Biochemist: The starting design is a 63-residue minibinder: SLSYAERRRRAARLVNMIAFMMRSGVPEAGLREYLRYAREDDEAAYRRALPMFREYIRRRRAQ

Its target is the LPS assembly lipoprotein LptE from Azospirillum: MYGNLGANSIGTAELQQVEIGGIKDRYGQKLRNLLIDRFYADGRPAAPRYRLETVLTASEQKLSLQKDATATRAQLVVNAPYQLIDAATGAILFQANARSYISYNVLEQQYGALVTVENAYDRAILEISNEITTRVAAQLGRKL

Computed backbone of the complex, before any changes:
């Protein structure tokens, strides 16, 4: 008798009915792929009752500099506002913003473990994908 | 290929998204990037949203 854990994941079954809209640029495609993996973990997408539209934006800020103006620390600020849309009516059912801040060291070439800009983006996008998935699943579970 | 009603609904959602990004404190650079993509997808909705963006930037610079 093992189905109780699966039954408690009813919002996960509803995730398969969400069509995930395209997200611009390379990191947008990475985010979309993570959302697909999470929303469709238990099977192929069903006929959509919902659409998820997400915008990915990011900015990089230098936080500290060496005396030669070379950056030594930076922060990546990533915002992913999204709308959950009723596919039949086009109405916005729910909207929120997923946000991530990743600080990293920018070191000159030959020393230390570096958190590159690419690694910072990957971490931010992973955090954002989990936040979006959790929030949408909760929203769909409440409506049902 | 999209119907008039569908284009109107998509444009309304675009305007709502921009307003939501402004309320959420998305940095100006991110709003400009989104507006650039929005122009490519729906120029009429972009033109409707542009005055809202300009007013938002004006308010930020005035503080």
């Amino acid at each position: 008798m093992y189905g109780n854990l699966g039954a408690n994941s009813i919002g996960t079954a509803e995730l398969q009915q969400v069509e995930i809209g395209g997200i611009k640029d390379r990191y947008g495609q990475k985010l979309r792929n993570l959302l697909i993996d999470r929303f469709y973990a238990d099977g192929r997408p069903a006929a959509p009752r919902y659409r998820l539209e997400t915008v990915l934006t990011a900015s990089e800020q230098k936080l500290s500099l060496q005396k030669d103006a070379t950056a030594t620390r930076a922060q990546l600020v990533v915002n992913a506002p999204y709308q959950l849309i009723d596919a039949a009516t086009g109405a916005i059912l729910f909207q929120a913003n997923a946000r991530s801040y990743i600080s990293y060291n920018v070191l000159e070439q030959q020393y230390g473990a570096l958190v590159t800009v690419e690694n910072a983006y990957d971490r931010a996008i992973l955090e954002i994908s989990n936040e979006i998935t959790t929030r949408v699943a909760a929203q769909l579970g409440r409506k049902l | 290929s999209l119907s008039y009603a569908e284009r109107r609904r998509r444009a309304a959602r675009l305007v709502n998204m921009i307003a939501f990004m402004m309320r959420s404190g998305v940095p100006e650079a991110g709003l400009r990037e989104y507006l650039r993509y929005a122009r490519e997808d729906d120029e009429a909705a972009y033109r409707r949203a542009l005055p809202m963006f300009r007013e938002y930037i004006r308010r930020r610079r005035a503080q």

How does the binder sit?

Structural biologist: It has no reliable placement on the target. All structures and binding outcomes here are in silico predictions, based on a model's assessment of the interface rather than on measurements.

Biochemist: What does Y37W+E43L do?

Structural biologist: Predicted affinity increases greatly, and this mutant becomes the parent sequence. The binder now has a defined position, with Trp37 in its second helix lying against target Lys24, plausibly because a broad indole ring suits lysine's long side chain. Binder Leu43, in the third helix, makes no lasting contact. The mutations arrive together, so neither gets sole credit.

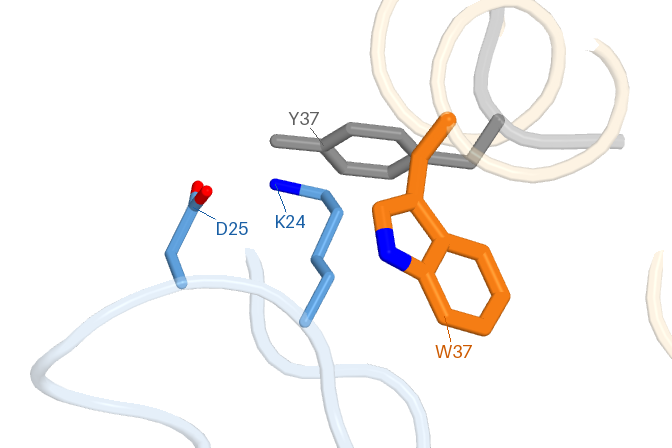
Y37W is shown near target Lys24 and Asp25, with the old side chain gray, the new one orange and target residues blue. Each close-up shows one of several predicted models, with close polar atoms joined by dashes; the description keeps to bonds found in a majority of the models.

Biochemist: What about F20Q, in the first helix?

Structural biologist: The predicted effect is strongly negative. Binder Phe20 rests on target Pro81, Gln83, Gln95 and Ala96. Glutamine keeps most of that and hydrogen-bonds to the backbone of target Tyr82 and Ala96. Binder Arg9 and Arg13 also gain hydrogen bonds, but Arg13 loses its packing on target Arg51 and Glu53 and its salt bridge to Glu53. Extra hydrogen bonds apparently cannot repay those losses and the missing ring.

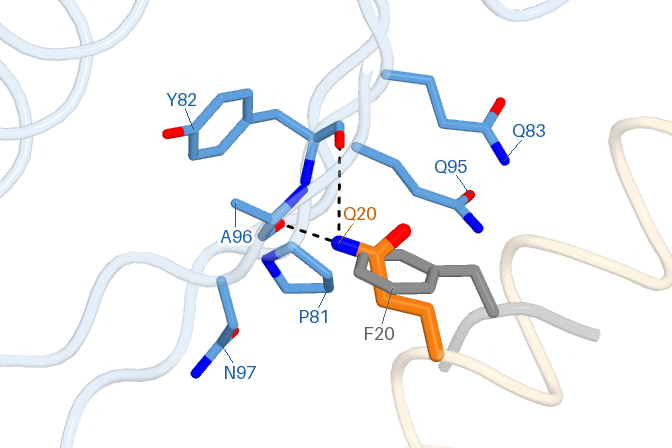
F20Q is shown with target Pro81, Gln83, Gln95 and Ala96.

Biochemist: And R13F, on the same helix?

Structural biologist: It is predicted to destabilize the complex severely. Binder Arg13 lies against target Arg51, Glu53 and Ile85, and its pairing with Glu53 probably offsets the nearby positive charge of Arg51. Phenylalanine cannot form that salt bridge, and the mutant has no dependable placement.

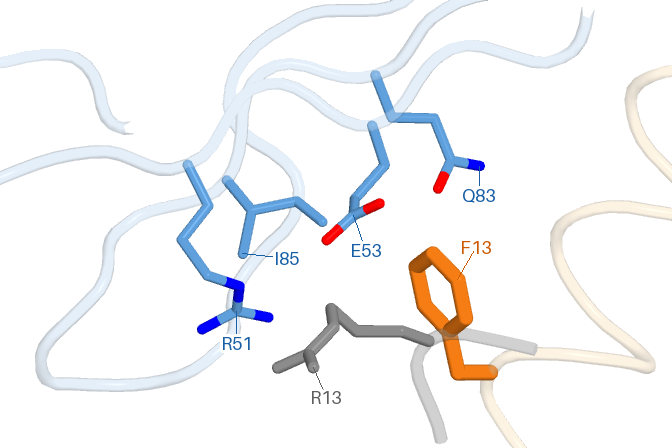
R13F is shown with target Arg51, Glu53, Gln83 and Ile85.

Biochemist: How does W37E fare?

Structural biologist: Predicted affinity decreases sharply. Glutamate still touches target Lys24, but forms no salt bridge despite the opposite charge, and binder Arg13 loses its packing on target Arg51 and Glu53. This suggests that tryptophan's broad surface serves better here than a negative charge.

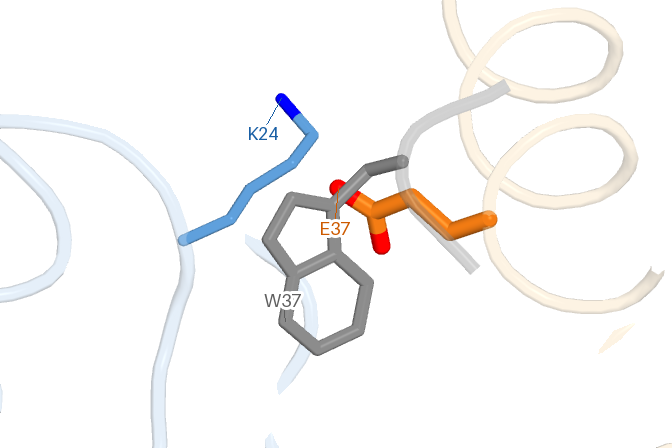
W37E is shown beside target Lys24.

Biochemist: What happens with D42S, in a binder loop?

Structural biologist: The predicted effect is positive, so Ser42 joins the parent sequence. Neither aspartate nor serine touches the target consistently, so the contacts don't explain the gain.

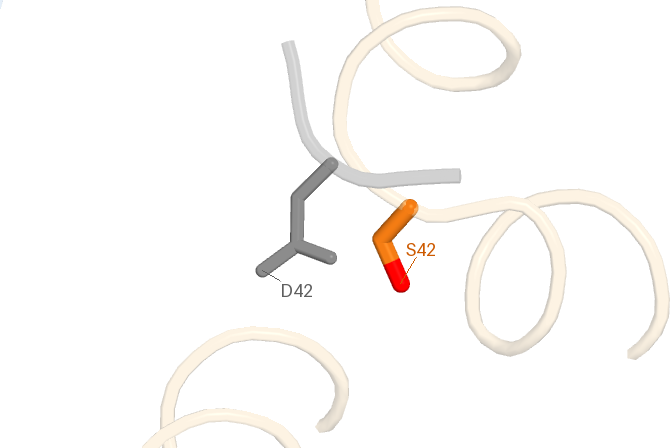
D42S is shown with no target residue close enough to draw.

Biochemist: And N16A, in the first helix?

Structural biologist: There is a large decrease in predicted affinity. Binder Asn16 makes a backbone hydrogen bond with target Gln83 and leans on target Ile92, whereas alanine only grazes these and Gln95. Despite new contacts elsewhere, binder Arg13 loses its salt bridge and its packing on target Arg51 and Glu53. Asparagine may help seat this stretch of helix.

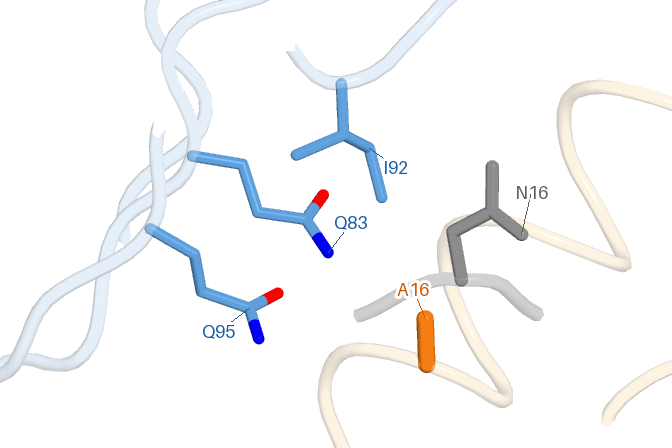
N16A is shown with target Gln83, Ile92 and Gln95.

Biochemist: What does reversing a charge with R23E do?

Structural biologist: Predicted affinity is essentially unchanged, and the parent sequence keeps Arg23. Either side chain at this first-helix position only brushes target Gln95, which may be why the charge matters little.

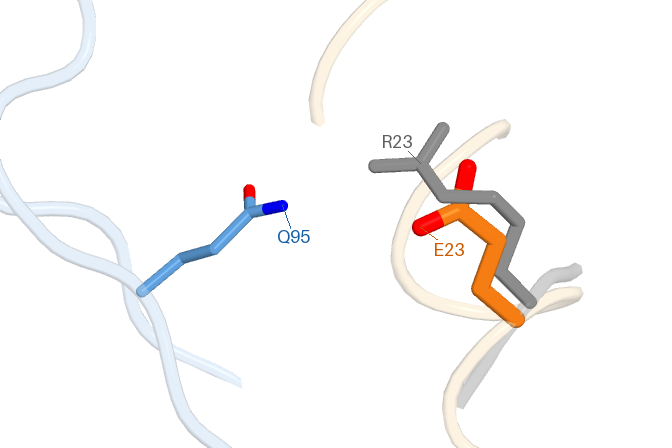
R23E is shown beside target Gln95.

Biochemist: How about R13K?

Structural biologist: The predicted effect is heavily negative. Lysine keeps the charge but merely skims target Arg51, without arginine's salt bridge to target Glu53 or packing on Ile85. The site seems to need arginine's reach and flat guanidinium group as well as its charge.

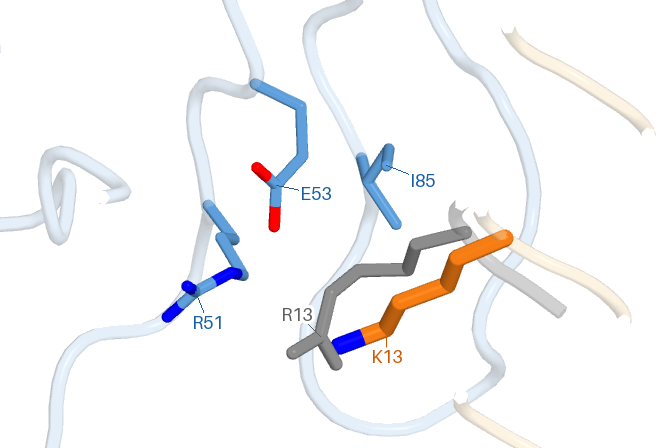
R13K is shown with target Arg51, Glu53 and Ile85.

Biochemist: And R13I?

Structural biologist: Predicted affinity decreases steeply, and the binder's position becomes uncertain. Short, branched and uncharged, isoleucine cannot pair with target Glu53, which again points to a specific need for arginine.

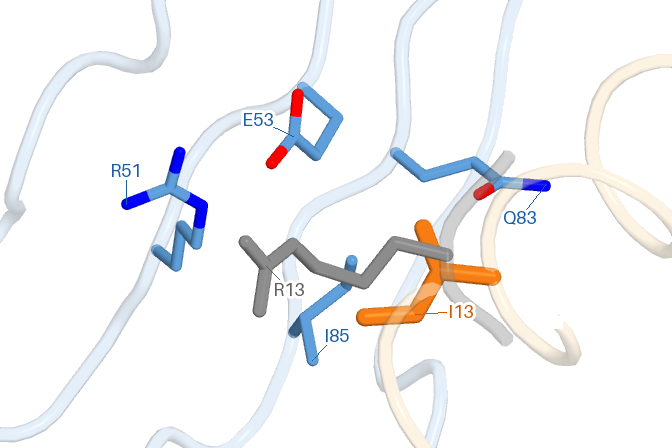
R13I is shown with target Arg51, Glu53, Gln83 and Ile85.

Biochemist: What comes of M22Q+R23E, both in the first helix?

Structural biologist: The pair is predicted to destabilize the complex greatly, leaving no clear binding arrangement. In the parent sequence, Met22 has no persistent target contact and Arg23 hardly reaches target Gln95. Since R23E alone is neutral, suspicion falls on M22Q or the combination. Methionine might support the binder's own fold, but the contacts don't settle this.

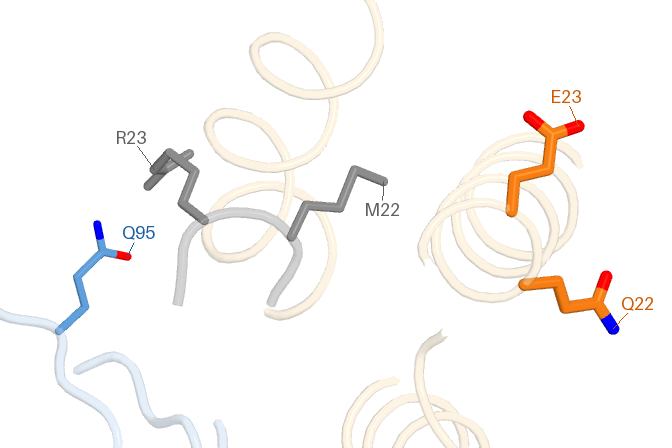
M22Q+R23E is shown laid onto the parent sequence's pose, near target Gln95.

Biochemist: What about L2M+N16A?

Structural biologist: Predicted affinity decreases by a wide margin. Binder position 2, in a loop, makes no regular target contact before or after. Ala16 again gives up the hydrogen bond to target Gln83, and binder Arg13 loses its salt bridge. N16A alone does similar harm, so it probably accounts for the result.

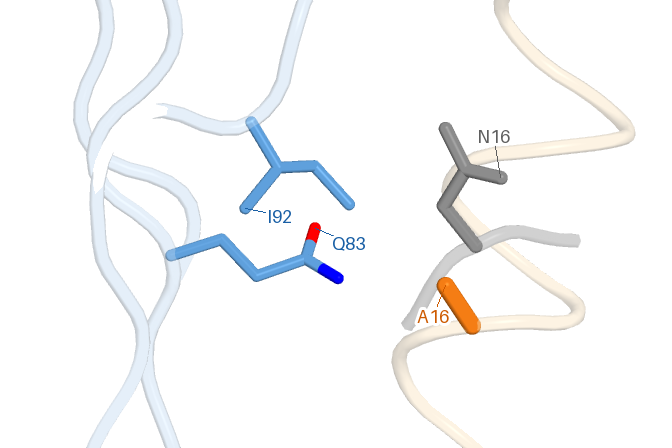
N16A from the double mutant is shown with target Gln83 and Ile92.

Biochemist: And N16L?

Structural biologist: Its predicted effect is strongly negative. Leucine preserves the packing on target Ile92 but not the hydrogen bond to Gln83, and binder Arg13 no longer packs against target Arg51 and Glu53. Taken with alanine, this suggests that the position needs asparagine's polar amide as well as its bulk.

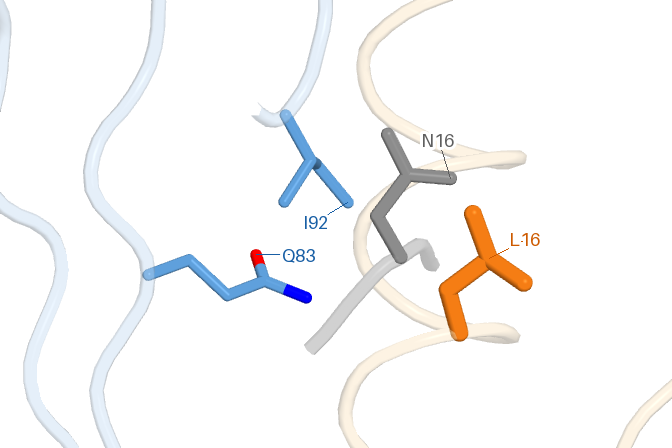
N16L is shown with target Gln83 and Ile92.

Biochemist: How does F20N+V26A turn out?

Structural biologist: It is predicted to destabilize the complex severely, and the binder cannot be placed with confidence. Its Phe20 normally covers target Pro81, Gln95 and Ala96, while its loop residue Val26 meets target Thr57 and Pro81. Both mutations remove nonpolar surface around that proline, a likely cause, though their shares cannot be separated.

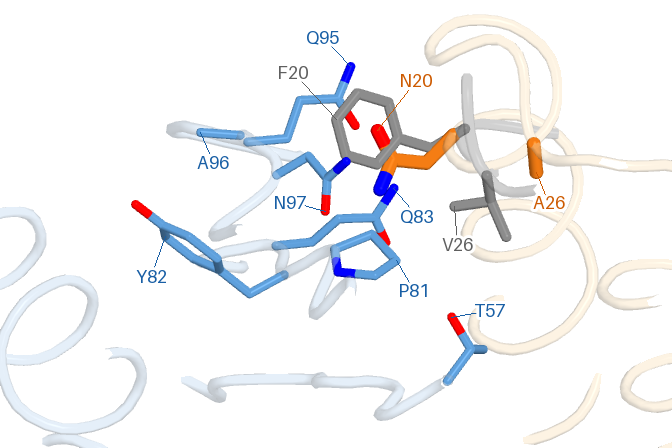
F20N+V26A is shown laid onto the parent sequence's pose, near target Thr57, Pro81, Gln95 and Ala96.

Biochemist: What does M17L do?

Structural biologist: Predicted affinity decreases greatly. From the binder's first helix, Met17 spans neighbouring target strands, touching Glu53, Val55, Pro81, Tyr82 and Gln83. With leucine, no convincing placement emerges. Though also hydrophobic, its branched shape presumably cannot fit where flexible methionine does.

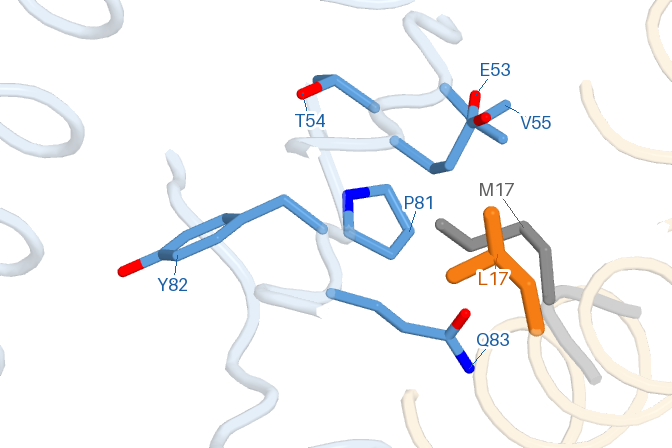
M17L is shown with target Glu53, Val55, Pro81, Tyr82 and Gln83.

Biochemist: And I57R, in the third helix?

Structural biologist: This mutation is predicted to stabilize the complex and enters the parent sequence. Neither side chain holds a contact with the target. Elsewhere, binder Ser24 gains a backbone hydrogen bond with target Asn97, and binder Val26 settles against target Asn79. The benefit may therefore be indirect.

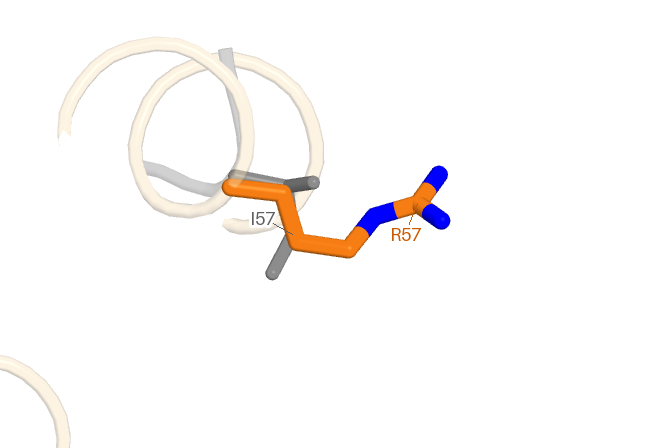
I57R is shown with no target residue near enough to draw.

Biochemist: What does N16A do in this background?

Structural biologist: The predicted effect is again strongly negative, so Asn16 stays. Alanine loses the hydrogen bond to target Gln83 and most contact with Ile92. Binder Arg13 picks up both of those residues but gives up packing on target Arg51 and Glu53, supporting the idea that asparagine helps position it.

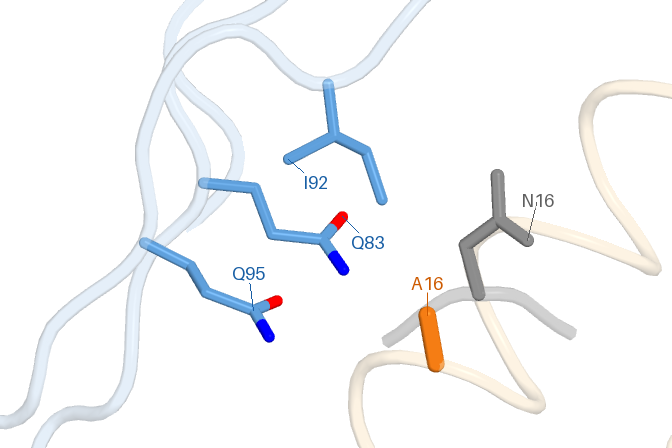
N16A is shown beside target Gln83, Ile92 and Gln95.

Biochemist: Which design is best overall?

Structural biologist: The one carrying Y37W+D42S+E43L+I57R, with a confidently modelled interface and far higher predicted affinity than the start: SLSYAERRRRAARLVNMIAFMMRSGVPEAGLREYLRWAREDSLAAYRRALPMFREYRRRRRAQ

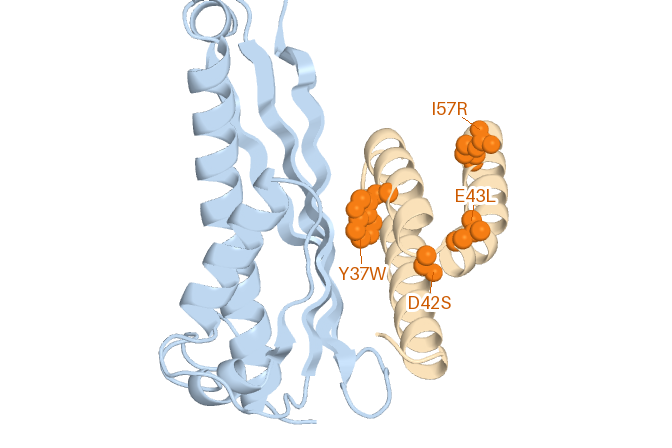
The final complex is shown with the target pale blue, the binder pale orange and side chains that differ from the start as orange spheres.

Biochemist: So what does this target want from a binder?

Structural biologist: The predictions favor a helix laid against the target's strands. On the binder, they favor Arg13 to pair with target Glu53, Asn16 to hydrogen-bond with target Gln83, flexible Met17 and aromatic Phe20 around target Pro81, and broad Trp37 against target Lys24.

Binder Met21, Val26 and Tyr34 add packing, and Ser24 makes backbone hydrogen bonds with target Asn97 and Arg99, though none is tested alone. Binder Glu33 sits near the like-charged target Asp25, at an unknown cost. Away from the interface, serine is favored at binder position 42 and arginine at 57.

The predictions argue against making the binder's Phe20 or Trp37 polar, or replacing its Arg13, Asn16 or Met17. Even conservative swaps such as R13K and M17L fare poorly, so shape appears to matter alongside charge and hydrophobicity.